Mutational study of a nanobody against an ankyrin repeat protein

The target was an ankyrin repeat domain-containing protein from Flavobacteriaceae, with the sequence: MTNVNPFCVSIAKGDIETVKKLIELGTNINEKSNGMTPAMYAAKFNRCDILKLLIANGAKLKVKSTKGMTAMKYAKLHKAVDAEKVLAEALAKKKK

The starting nanobody, numbered sequentially along its chain, was: QVQLQESGGGLVQPGGSLRLSCAASGTIDEDDVLGWYRQAPGKERELVASILTEDFISYAESVEGRFTISRDNVKNTLYLQMNSLKPEDTAMYYCRDKDTGSWGQGTQVTVSS

All structures and binding effects described here, however plausible, were computed rather than measured.

The first mutant carried L52I+S58K in CDR2, where binder L52 had grazed target I55 and K94, and binder S58 had hydrogen-bonded to target N57. Versus the starting design, it was probably a far weaker binder. It could not be placed reliably on the target, perhaps because lysine poorly replaced the short serine hydroxyl, and the starting sequence remained the working design.

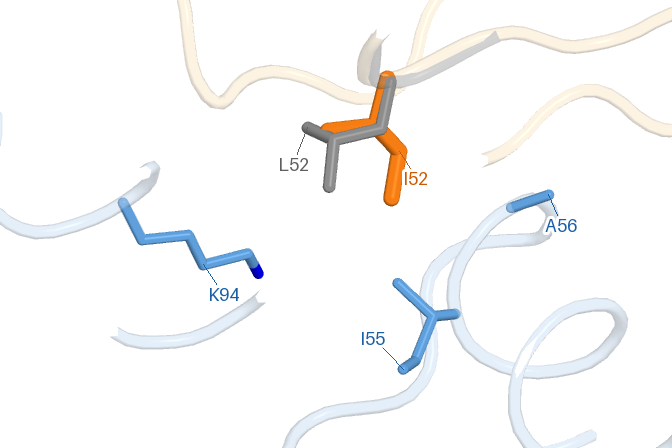
L52I overlaid on the earlier pose near target I55, A56 and K94, with the old side chain gray, the new one orange and target residues blue. Throughout, dashed lines are the polar contacts of just the one model drawn; the description keeps to bonds found in a majority of the models.

S58E+Y59S replaced the same serine and its neighbor, which had lightly touched target E24. This mutant was expected to bind much less tightly than the working design. No dependable complex emerged, leaving the cause uncertain, although a new carboxylate may have been unwelcome near the acidic target E24.

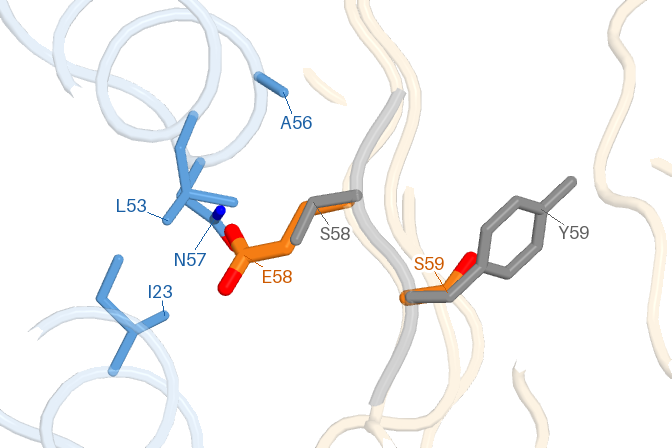
S58E+Y59S overlaid on the earlier pose near target I23, L53, A56 and N57.

In D31Y+F56M, the CDR1 aspartate had rested against target K94, and the CDR2 phenylalanine against the helical target residues K52, I55, A56, V86, E89 and A90. The pair sharply reduced predicted affinity. The binding mode was unresolved, but a flexible methionine plausibly covered this largely nonpolar patch less well than a broad ring.

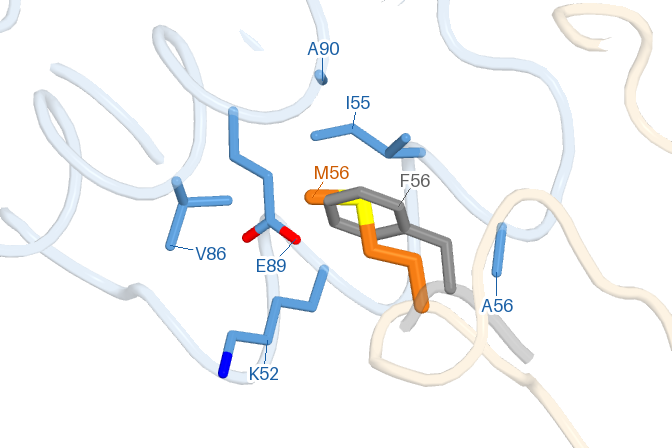
F56M with target K52, I55, A56, V86, E89 and A90.

S50A+Y59K removed a CDR2 hydroxyl that had hydrogen-bonded to target N57, along with the tyrosine bordering target E24. The prediction was a large loss of binding. No trustworthy pose was found; the missing hydrogen bond was a reasonable suspect, though the lysine could also have contributed.

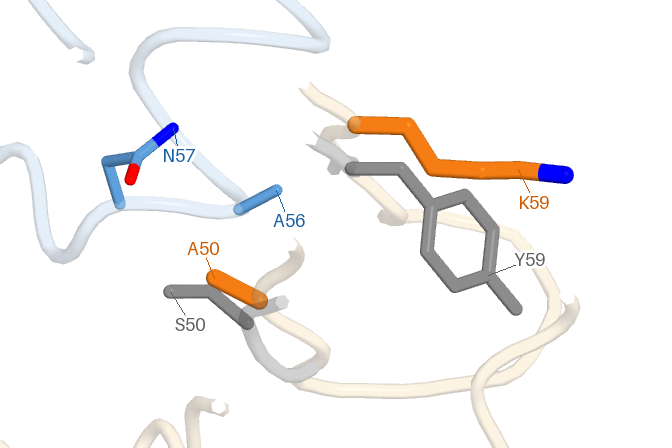
S50A+Y59K with target A56 and N57.

D31W+V33I enlarged two CDR1 residues, the first lying against target K94 and the second against target N57 and G58. Carrying these mutations, the modelled complex appeared far less stable than that of the working design. Its geometry was uncertain, and either side chain may have been too bulky for its site.

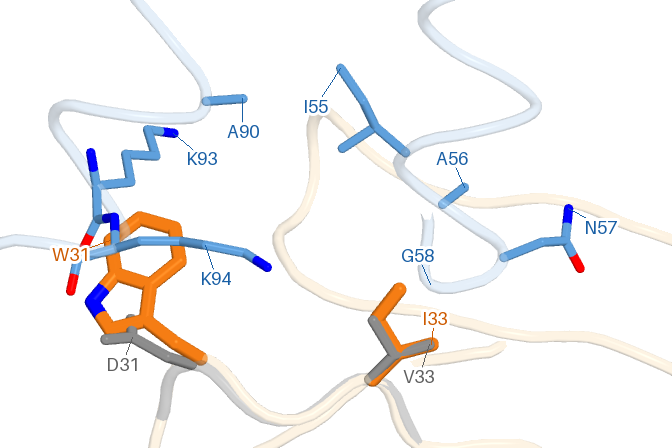
D31W+V33I overlaid on the earlier pose near target I55, A56, N57, G58, A90, K93 and K94.

The binder was next changed by S58V+K98R, at CDR2 and CDR3 positions that had both hydrogen-bonded to target N57. What followed was a severe impairment of computed binding. There was no reliable structure to inspect, but valine lacks a hydroxyl and arginine presents its donors differently from lysine, so both bonds may have suffered.

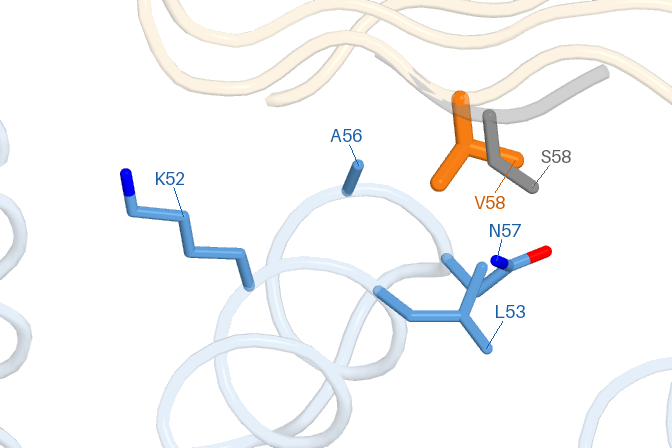
S58V with target K52, L53, A56 and N57.

S58R+K98N altered the same partners of target N57. Compared with the working design, this mutant was probably much the weaker binder. It too lacked a credible pose, suggesting that polar groups were not enough when their reach changed.

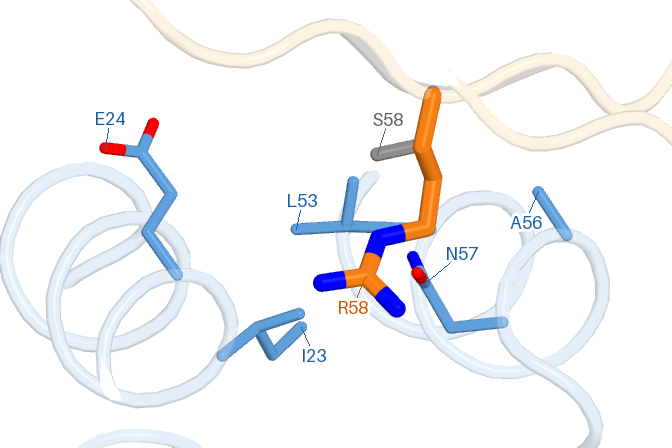
S58R overlaid on the earlier pose near target I23, E24, L53, A56 and N57.

D55N+S58Y replaced a CDR2 aspartate pressed against the like-charged target E89, together with the serine bonded to target N57. The mutant was expected to bind about as well as the working design and was not retained. Binder N55 hydrogen-bonded to target E89, and binder Y58 lay against target I23 and N57, while framework E61 lost its backbone hydrogen bond to target E24. Relief of repulsion may have offset the lost bonds. In this setting, at least, position 58 accommodated a large side chain.

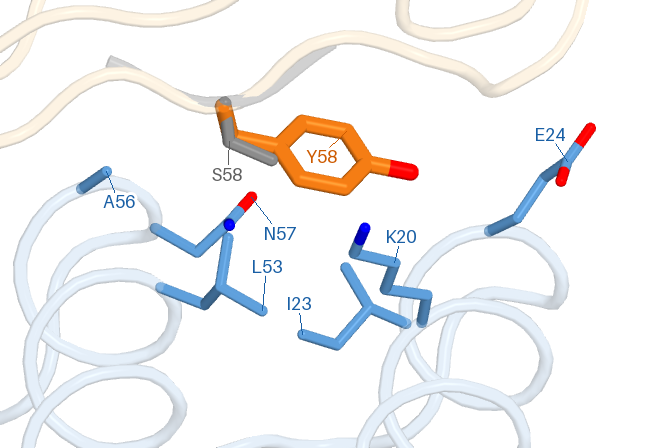
S58Y with target K20, I23, E24, L53, A56 and N57.

D31E+F56G lengthened the acid beside target K94 and removed the ring that had lain across the target helices. Predicted affinity fell steeply. No convincing complex formed, and loss of the ring's packing seemed the likelier cause, although it was not tested alone.

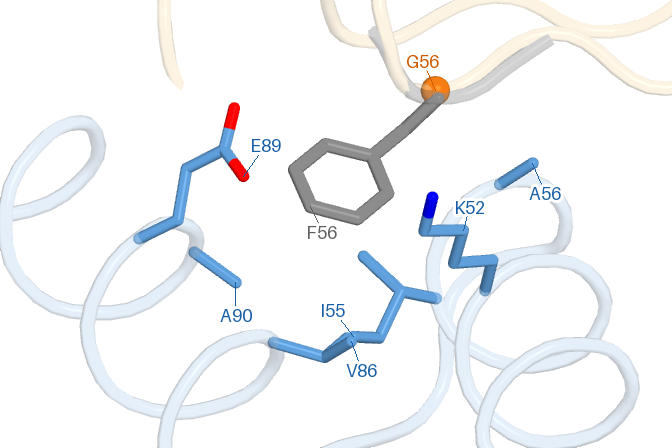
F56G overlaid on the earlier pose near target K52, I55, A56, V86, E89 and A90.

In I51D+L52A, the CDR2 isoleucine had only brushed target A56, and the leucine target I55 and K94. The prediction was greatly reduced binding, with no well-defined pose. Such slight contacts did not explain the result; these hydrophobic residues may instead have supported the shape of the loop.

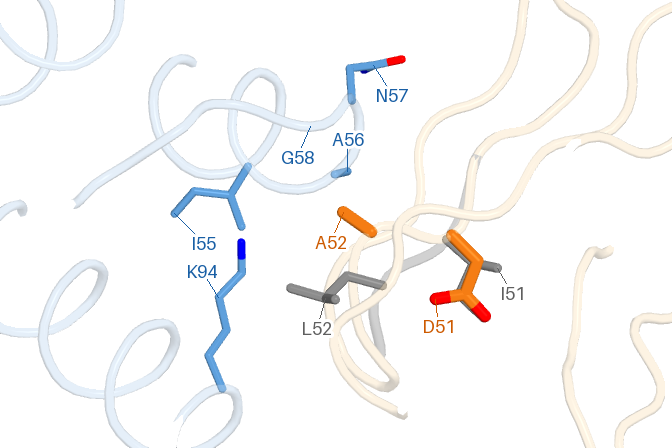
I51D+L52A overlaid on the earlier pose near target I55, A56, N57, G58 and K94.

E30D+D55R shortened a CDR1 acid that had grazed target K96 and reversed the charge facing target E89. With this pair, the modelled complex appeared more stable, and the mutant became the working design. Binder R55 lay along target E89 and formed a salt bridge with it, whereas binder D30 merely skimmed target K93. Turning repulsion into attraction was the likely explanation, though the two mutations were not separated.

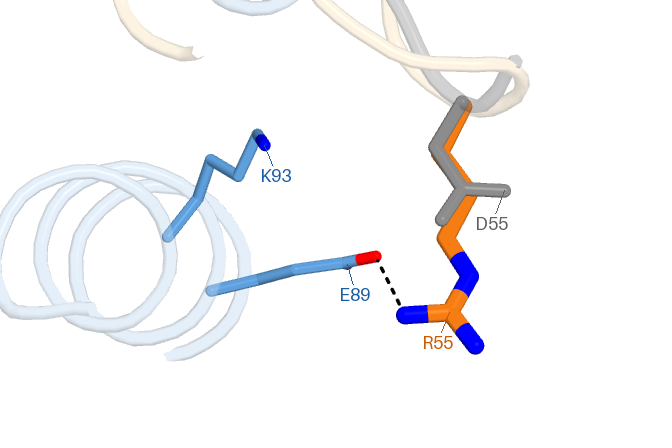
D55R with target E89 and K93.

This design was changed by D30Q+S50Y, replacing the aspartate near target K93 and a serine now hydrogen-bonded to both target N57 and the backbone of target A56. The computed consequence was a major impairment of binding. The mutant could not be positioned with confidence, possibly because tyrosine did not fit where serine had approached the backbone so closely.

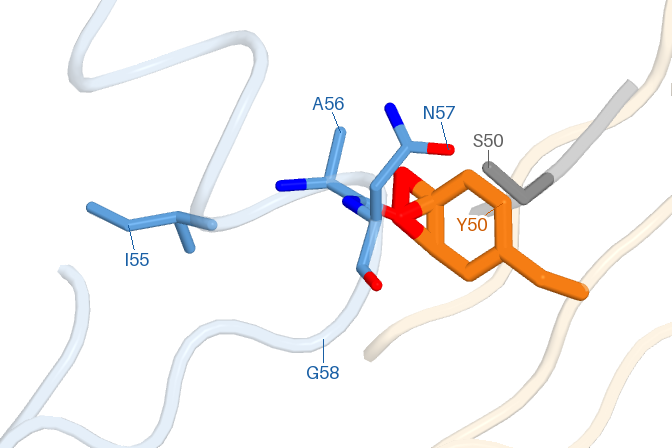
S50Y with target I55, A56, N57 and G58.

I51T+I57L exchanged two CDR2 isoleucines, each in marginal contact with target A56. Versus the working design, the mutant was probably a far weaker binder. Its pose was unsettled and the old contacts offered little explanation, so a disturbed loop conformation was again possible.

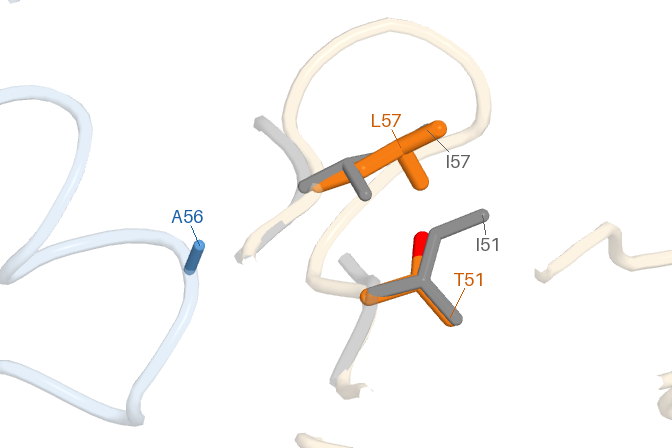
I51T+I57L overlaid on the earlier pose near target A56.

D32H+V33T altered a CDR1 aspartate with no persistent target contact and the valine against target N57 and G58. The mutant was expected to bind more tightly than the working design, which it replaced. Binder T33 kept the valine's contacts, H32 found no steady partner, and S50 gained packing against target N57. Threonine, similar to valine in shape but bearing a hydroxyl, may have suited this polar site, although an indirect effect of histidine could not be excluded.

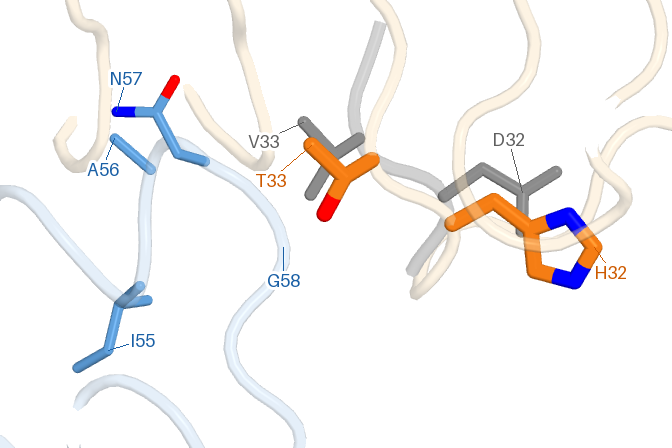
D32H+V33T with target I55, A56, N57 and G58.

S50P+R55K replaced the serine engaging target A56 and N57 and the arginine paired with target E89. These mutations greatly reduced predicted affinity. Binder P50 touched target A56 and N57 but made no hydrogen bond to the backbone, while binder K55 kept the salt bridge without arginine's packing. Either loss, or proline's constraint on the binder backbone, could have been responsible.

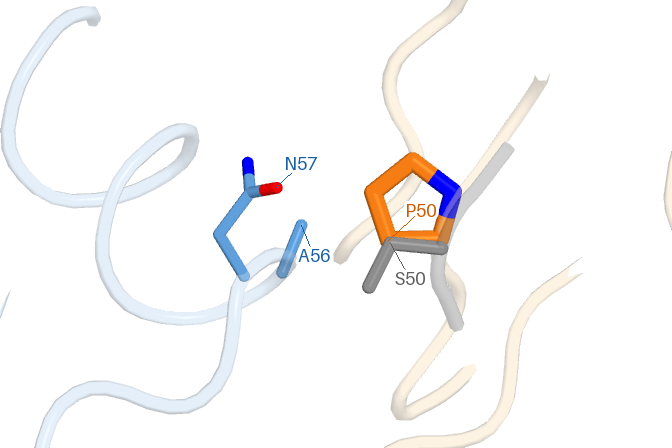
S50P with target A56 and N57.

D30E+T33V restored two starting residues, at a position now without steady target contact and at the threonine against target N57 and G58. The prediction was reduced binding, and the working design stood. Binder E30 grazed target K94 and K96, and binder V33 kept the same neighbors, but S50 lost its packing on target N57. That packing had come and gone with threonine, and binder H32 was still present, which suggested a contribution from T33.

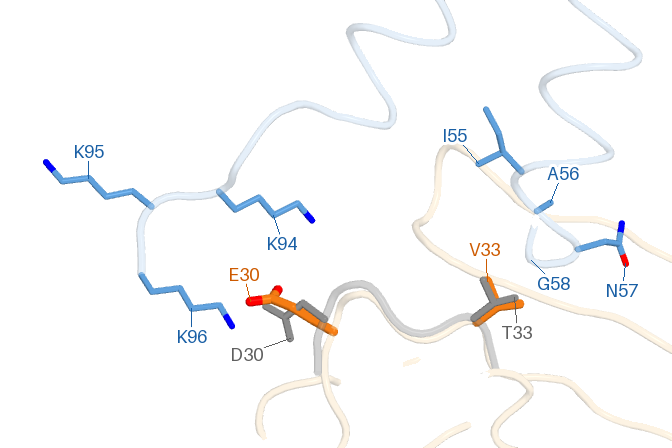
D30E+T33V with target I55, A56, N57, G58, K94, K95 and K96.

D30S+E54D changed acids in CDR1 and CDR2, neither of which had consistently touched the target. Carrying them, the modelled complex appeared more stable, and both mutations entered the working design. Binder S30 only brushed target K94 and binder D54 had no lasting partner, so the contacts did not account for the gain.

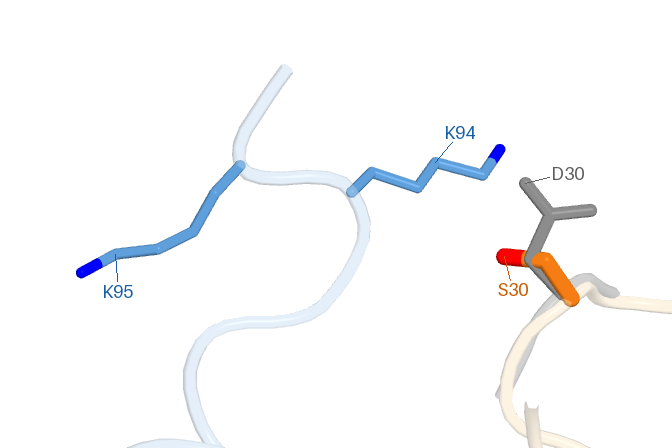
D30S with target K94 and K95.

The binder was then changed by S30T+D31W, replacing the serine near target K94 and an aspartate that by now lay against target K93 in a salt bridge. A large impairment of predicted binding followed, and the mutations were discarded. No reliable pose remained, plausibly because tryptophan added bulk and removed the charge pairing.

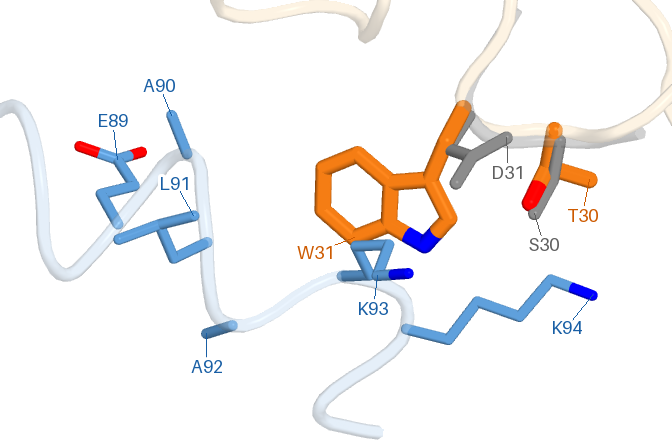
S30T+D31W overlaid on the earlier pose near target E89, A90, L91, A92, K93 and K94.

The best design overall, predicted to bind far better than the start through a confidently modelled interface, carried E30S+D32H+V33T+E54D+D55R: QVQLQESGGGLVQPGGSLRLSCAASGTIDSDHTLGWYRQAPGKERELVASILTDRFISYAESVEGRFTISRDNVKNTLYLQMNSLKPEDTAMYYCRDKDTGSWGQGTQVTVSS

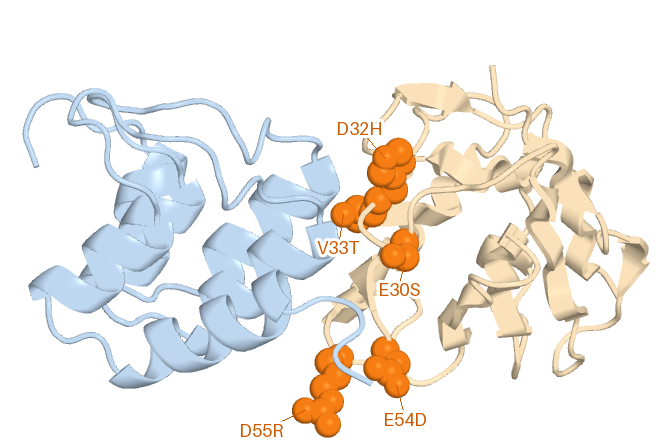
The whole final complex, with the target pale blue, the binder pale orange and side chains differing from the start as orange spheres.

Taken together, the predictions favored an aromatic ring at binder position 56, spread over target K52, I55, A56, V86, E89 and A90, and a polar cluster around target N57. In that cluster, the binder's small S50 bonded to the backbone of target A56, its T33 lay against target N57 and G58, and its S58 and K98 hydrogen-bonded to target N57. Complementary charges surrounded this core, with binder R55, D31 and D99 facing target E89, K93 and K60, respectively, while framework E61 made a backbone hydrogen bond to target E24.

Because mutations came in pairs, preferences at single positions remained inferences. With that caveat, the predictions argued against an acid at binder position 55, removal of the ring at 56, replacement of S50 or K98, bulky aromatics at 31, and disturbance of the hydrophobic I51, L52 and I57. Serine was the safest choice at 58, where tyrosine was the only alternative that appeared in a mutant without a predicted loss.